# Mutating a minibinder against NAD(P)H-hydrate epimerase

The target is NAD(P)H-hydrate epimerase from Oscillospiraceae.

Target sequence: MKLASAAQMKELDRQAIEERGIPSIELMERAASGIAETVAGLLPRRSGKCRTAVLCGAGNNGGDGIAAARLLHLRGIRVRAFLAGSYEKLTPDALEMTRRLSECGVELEPFDPDSADQRAWVLGADVCVDALFGVGLSRDIAPESPYAPAVDWMNESRGTVVAADIASGVAADSGRVLGRAVRADRTVTFSLA

Starting minibinder: MRERRRFPIIVIGATSEEAEARFLELLAAYKEIYGLDDADYRVTAKLIDTDNIRTIEFTVEEV

Predicted complex (target, then binder):
């Protein structure tokens, strides 16, 4: 299927070049919009009963997830967002997105691998968003870390898994599994750095 | 382990050239974990026109 003419593609490329001076927080908002659009497209038109789970690391991949959770909530989609990592390690952009999430009435919950309530939400979600780690992950996901059960719960979920940037635990340069990896059904990735 | 028949990789905010490069990078990284090779899939591309977001959806479909 041809999606666009050569002229349309050249014009879209020109627009992308002109946008390269965009502040990092605005790039995160755009990334989050793409994630939220992808999630919304997986849900029925009347999605008010649908549940989403967003599992975030403290880095900017997690910030994309935190921002996406806000956008999903504002669309009337039920969402819970979980931080696998420490609040004090949130990057400046992720921290700002945490503040915006709280302003709209959703709290970023500390991920608790022993919580039956959180587990039930993640395993029963219609969509899980994997925002743990992006392409910068270079160390194995250790079995004793909170990231290990976050990966496992998403892989065990009945829902569709959408990875932000890359499936967490896949080494971008080699394809190796870094201890364990999310098996994503869709991946939303970003080229503007 | 889930088997996948259809496997979109969605690239946001990129020139066409950058989006193809990013897609090929991710496809290569996913090749082993998802059991893909050239003989077992086809790829199609779709420009998704959304407000203020250039998005190219590459669909990897297992045969």
């Amino acid at each position: 299927m041809k999606l666009a003419s050569a002229a349309q593609m050249k014009e879209l490329d020109r627009q992308a070049i002109e946008e390269r001076g965009i502040p990092s927080i605005e790039l995160m908002e755009r990334a989050a919009s793409g994630i939220a659009e992808t999630v919304a497209g997986l849900l029925p038109r009347r999605s008010g009963k649908c549940r989403t789970a967003v599992l975030c690391g403290a880095g900017n991949n997690g910030g994309d997830g935190i921002a996406a959770a806000r956008l999903l909530h504002l669309r009337g989609i039920r969402v819970r967002a979980f931080l696998a990592g420490s609040y004090e390690k949130l990057t400046p952009d992720a921290l700002e997105m945490t503040r915006r999430l709280s302003e709209c009435g959703v709290e970023l919950e500390p991920f608790d691998p022993d919580s039956a309530d959180q587990r039930a939400w993640v395993l029963g979600a219609d969509v899980c968003v994997d925002a743990l780690f992006g392409v910068g992950l270079s160390r194995d996901i250790a079995p004793e870390s909170p990231y290990a059960p976050a990966v496992d719960w998403m892989n065990e979920s009945r829902g569709t898994v959408v990875a932000a940037d890359i499936a967490s635990g896949v080494a971008a340069d080699s394809g190796r599994v870094l201890g364990r990896a999310v098996r994503a059904d869709r991946t939303v990735t970003f080229s503007l750095a | 382990m889930r088997e996948r028949r259809r496997f979109p990789i969605i690239v946001i905010g990129a020139t066409s050239e950058e989006a193809e490069a990013r897609f090929l990078e991710l496809l290569a990284a996913y090749k082993e974990i998802y059991g893909l090779d050239d003989a077992d899939y086809r790829v199609t591309a779709k420009l998704i026109d959304t407000d203020n977001i250039r998005t190219i959806e590459f669909t990897v479909e297992e045969v």

All structures and outcomes here are computed, so treat them as plausible predictions that no experiment has checked.

## The strands and the helix face

Step 1 makes F7S+L47K in the starting design, our first template. Binder Phe7 grazes target Asp185, and binder Leu47 rests against target Leu12. The pair is predicted to destabilize the complex severely, leaving no reliable pose. Losing hydrophobic side chains on two strands is a plausible cause, though either mutation could be responsible.

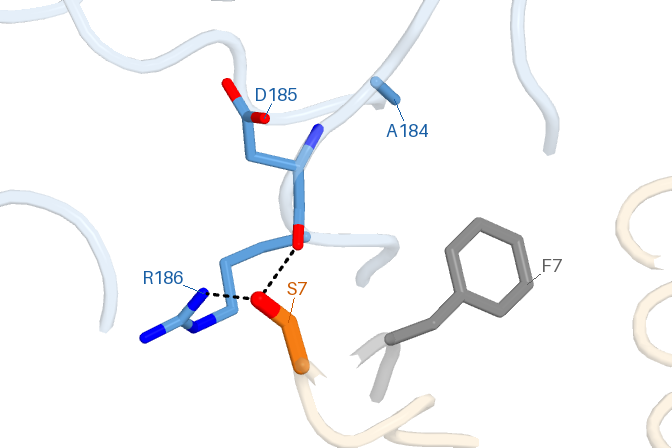
F7S near target Ala184, Asp185 and Arg186, with the old side chain gray, the new one orange and target residues blue. These views use one predicted model apiece and draw its polar contacts as dashes; the text counts only contacts that most of the models share.

Step 2 is G13V+A29H. The binder's loop residue Gly13 brushes target Leu192, while its helical Ala29 sits against target Ala172. This is a far poorer predicted binder, with no dependable placement. Both mutations enlarge very small residues, so crowding may be involved.

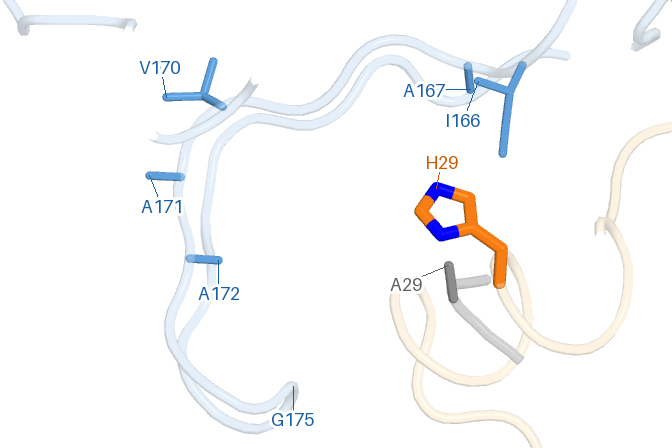
A29H beside target Ile166, Val170 and Ala172.

Step 3 combines R4P+R22F+Y34F. Binder Arg4 and Arg22 form salt bridges with target Asp185 and Asp165, respectively, and binder Tyr34 hydrogen-bonds to the backbone of target Ala184. The modelled interaction gets much weaker, and the pose becomes uncertain. All three side chains lose their polar groups, so the cost cannot be assigned to one.

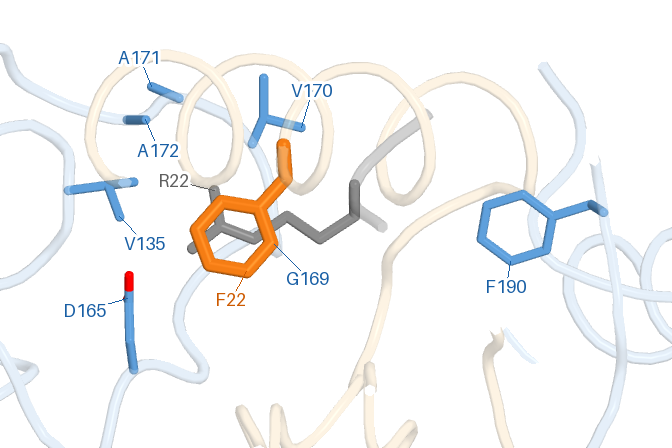
R22F near target Val135, Asp165 and Phe190.

Step 4 tries P8V+A29F+Y30W. Binder Pro8 pairs with the backbone of target Thr187, and binder Ala29 meets target Ala172. Binder Tyr30 nestles among target Ile166, Ala167, Val170 and Thr187, hydrogen-bonding to Ala167 and Thr187. The result is a much poorer predicted binder without a credible pose. Two enlarged neighbors on the helix may overfill this patch.

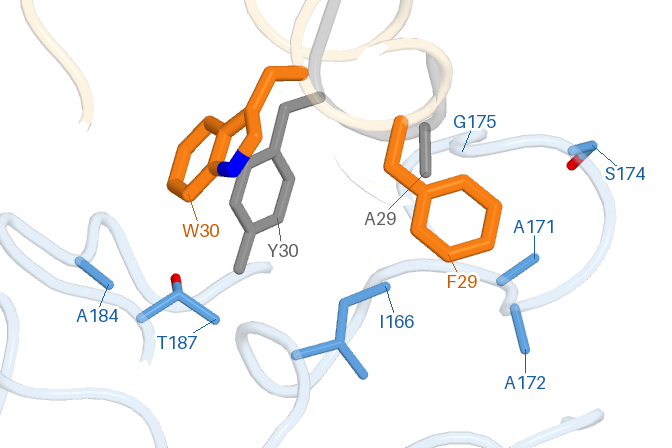
A29F+Y30W with target Ile166, Ala172 and Thr187.

Step 5 makes A29Q alone, replacing the methyl group that faces target Ala172. It is predicted to destabilize the complex greatly, and no clear pose remains. Glutamine generally suits helices, so lack of room is the likelier explanation, which also fits the histidine and phenylalanine variants.

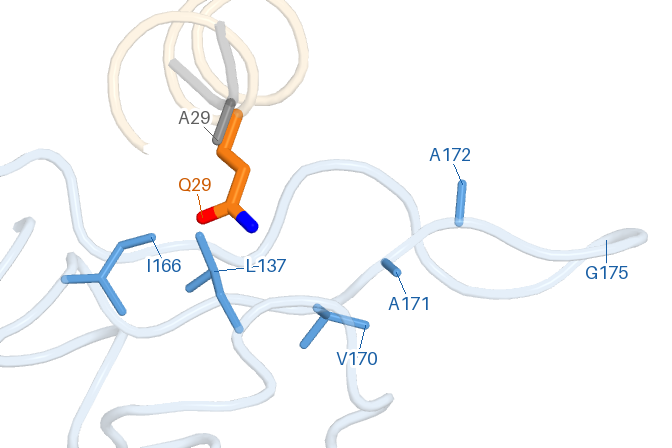
A29Q beside target Val170, Ala172 and Gly175.

## The target helix and the charged contacts

Step 6, I56H, changes a residue on the binder's third strand that lightly touches target Met9. The modelled interaction is essentially unchanged, and the mutation is not kept. Binder His56 finds no lasting partner, suggesting that the original contact matters little.

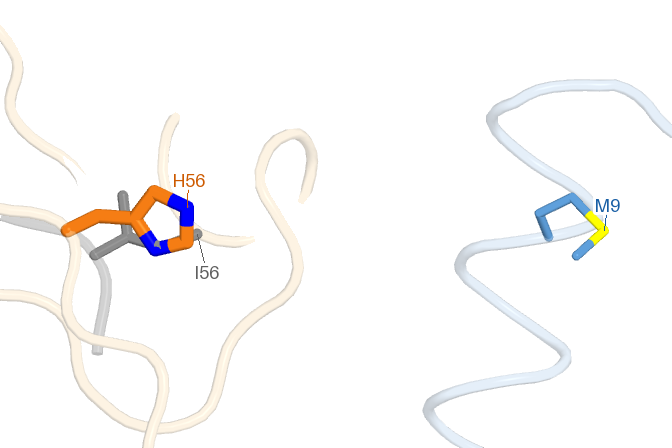
I56H near target Met9.

Step 7 is E18D+Y30I+R54Y. Binder Glu18 forms a salt bridge with target Arg20, and binder Tyr30 fills the patch around target Ile166. Binder Arg54 lies on target Leu12 and pairs with target Asp13. The modelled interaction gets far weaker, with no trustworthy pose. Disrupted salt bridges, the missing tyrosine or both could explain it.

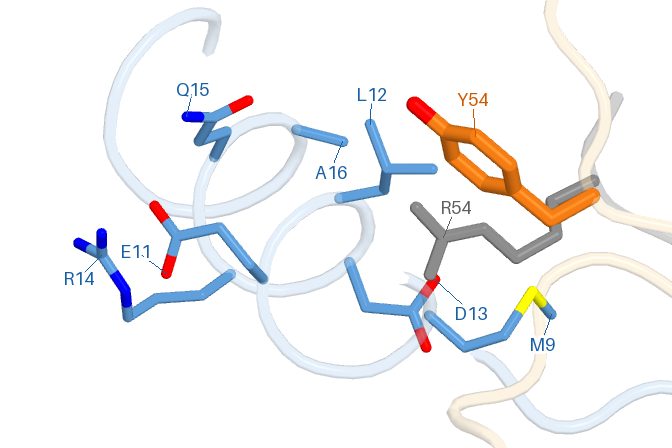
R54Y near target Met9, Leu12 and Asp13.

Step 8 applies R4M+R22K, still to the starting design, replacing the arginines paired with target Asp185 and Asp165. This is a better predicted binder and becomes the template. Binder Met4 has no persistent contact, and binder Lys22 only skims target Asp165, Thr189 and nearby residues. The pose shifts, moving the backbone bond of binder Pro8 from target Thr187 to Thr189. Neither arginine appears essential, but the contacts do not readily explain the gain.

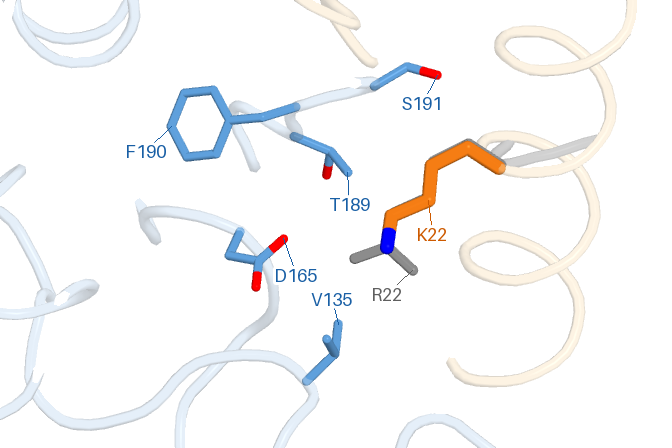
R22K among target Asp165, Thr189 and Phe190.

Step 9 introduces T15P just before the binder's helix, where threonine lightly contacts target Leu12, Asp13, Ala16 and Arg20. It is predicted to destabilize the complex. Binder Pro15 holds none of these contacts, and a shift in pose costs binder Pro8 its bond to target Thr189. Proline may restrict the loop in a way that displaces the adjoining strand.

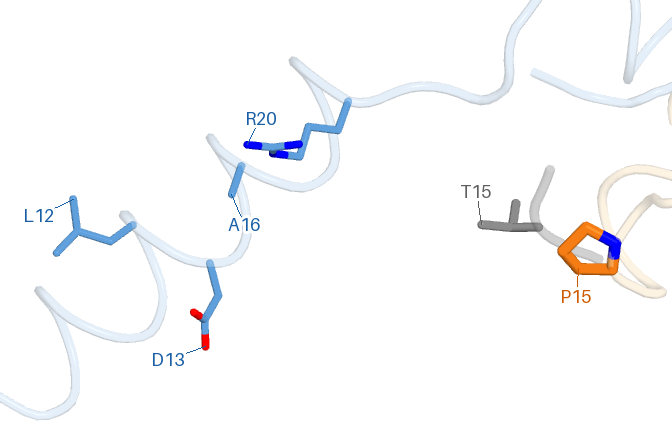
T15P near target Leu12, Asp13, Ala16 and Arg20.

## The helix rim and the paired strand

Step 10 makes E25R+E32I on the binder's helix. Its Glu25 grazes target Ala172, while its Glu32 has no regular partner. The modelled interaction gets weaker. Binder Arg25 still only grazes that alanine, and binder Ile32 brushes target Ser174 and Gly175. Salt bridges actually appear elsewhere, so the contacts leave the decline unexplained.

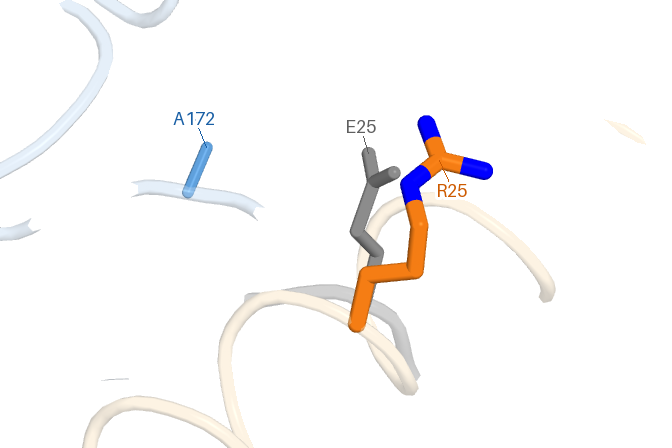
E25R beside target Ala172.

Step 11 is I12L+Y34E. In the template's pose, binder Ile12 lies against target Glu19, Leu27, Arg30 and Leu192, and binder Tyr34 bonds to the backbone of target Ala184. The variant is a far poorer predicted binder and cannot be placed reliably. Leucine favors strands less than isoleucine does, and glutamate cannot replace tyrosine as a hydrogen-bond donor; either could matter.

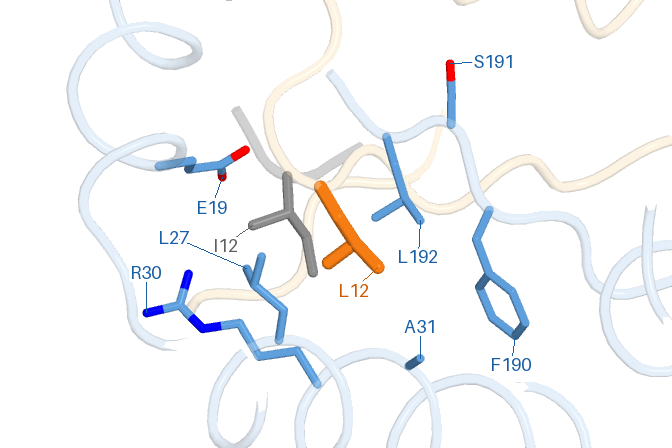
I12L among target Glu19, Leu27, Arg30 and Leu192.

Step 12 tries F23Y+A45M. Binder Phe23 touches target Met1, while binder Ala45 contacts target Leu3 and pairs with the backbone of target Lys2. The mutations are predicted to destabilize the complex strongly, with no convincing pose. The added bulk may crowd the target's N-terminus or the binder's own core.

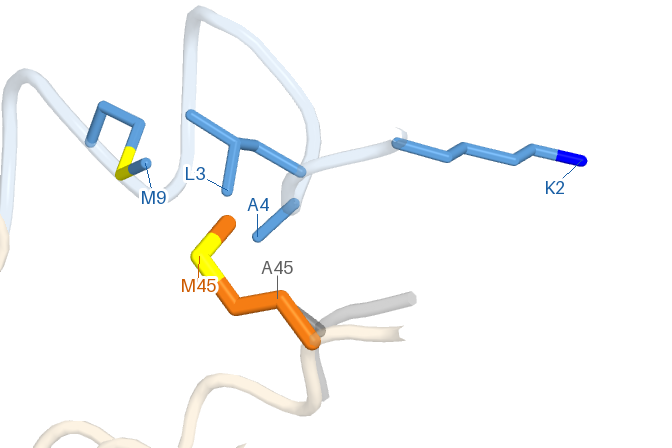
A45M laid onto the template's pose, near target Lys2, Leu3, Ala4 and Met9.

Step 13 combines E3D+E25R+I33A. Binder Glu3 has no lasting contact, binder Glu25 grazes target Ala172, and binder Ile33 skims target Val170, Val177 and Arg183. The modelled interaction gets stronger, and all three mutations join the template.

Binder Asp3 remains unengaged, but binder Arg25 forms a salt bridge with target Asp173. Binder Ala33 settles against target Val170 and makes a backbone hydrogen bond with target Gly175. The pose shifts too, returning binder Pro8 to target Thr187. Alanine may let the helix approach closely enough for the arginine to find the partner it lacks in step 10, although no variant isolates this.

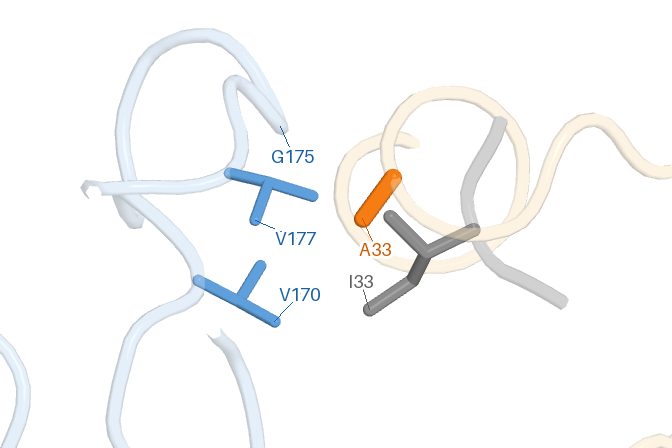
I33A beside target Val170, Gly175 and Val177.

Step 14 makes P8T in the binder's first strand, where proline leans on target Arg186 and pairs with target Thr187. This is predicted to stabilize the complex and is carried forward. Binder Thr8 makes backbone hydrogen bonds with both target Asp185 and Thr187, and binder Arg2 gains a bond to the backbone of target Asn155. Threonine has the backbone NH that proline lacks, which probably extends the strand pairing.

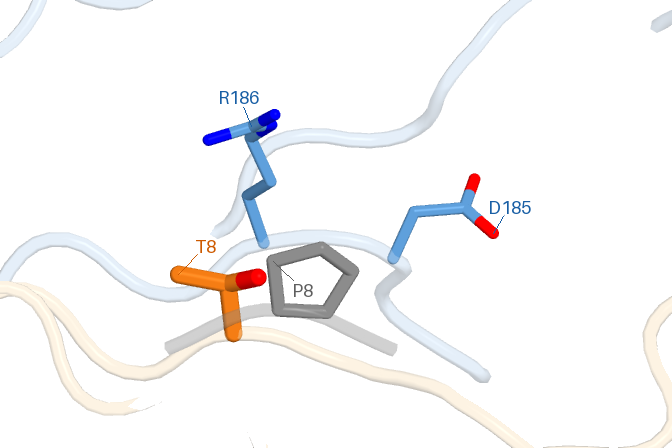
P8T alongside target Asp185 and Arg186.

## The edges of the interface

Step 15 is E32I+K46R+T50S. Binder Glu32 now rests on target Gly175, while binder Lys46 and Thr50 have no persistent target contacts. The variant is about as good a predicted binder, so the template stays. Binder Ile32 keeps the same contact and the other two remain unengaged, suggesting tolerant positions. A new bond from binder Arg2 to target Ser157 brings no evident benefit.

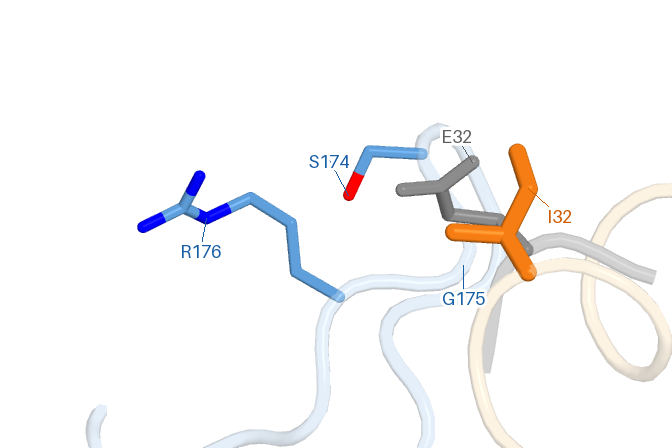
E32I near target Ser174, Gly175 and Arg176.

Step 16, N52G, alters a binder loop residue that just reaches target Gln15. The modelled interaction holds about steady, and the mutation is not adopted. Glycine retains the glancing contact, so the asparagine side chain probably adds little.

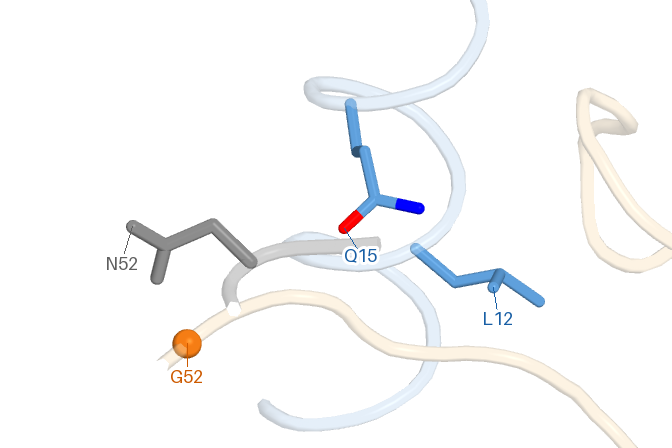
N52G near target Leu12 and Gln15.

## What the interface asks of a binder

The best design comes from step 14. It carries E3D+R4M+P8T+R22K+E25R+I33A and is a far better predicted binder than the start, with a confidently modelled interface.

Final sequence: MRDMRRFTIIVIGATSEEAEAKFLRLLAAYKEAYGLDDADYRVTAKLIDTDNIRTIEFTVEEV

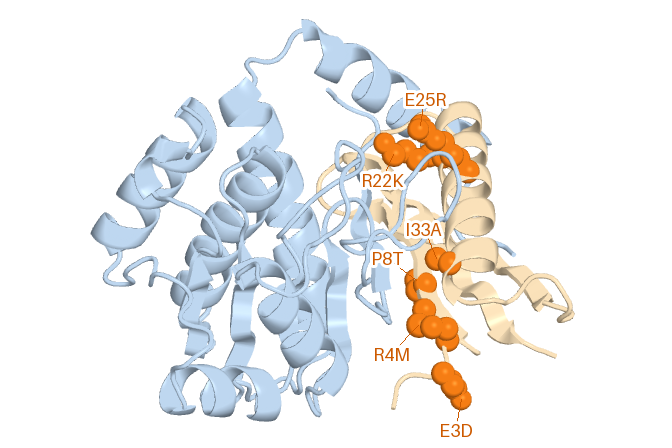
The final complex, with the target pale blue, the binder pale orange and side chains that differ from the start as orange spheres.

The predictions favor a binder strand whose positions 8, 10 and 12 pair with the target backbone from Asp185 to Ser191. Position 8 appears to benefit from a free backbone NH, while binder Ile10 and Ile12 supply hydrophobic packing around target Val188.

On the binder's helix, they favor small residues at 29 and 33, Tyr30 in the patch around target Ile166, and Tyr34 bonding to the target backbone. Binder Lys22 reaches the backbone of target Phe190, and binder Arg25 pairs with target Asp173. On the other strands, binder Leu47 and Arg54 cover target Met9 and Leu12, with the arginine also pairing with target Asp13.

The clearest things to avoid are a larger side chain at binder position 29 and proline at 8 or 15, each supported by a single mutation. The other preferences rest on modelled contacts and combined mutations, so they are less certain.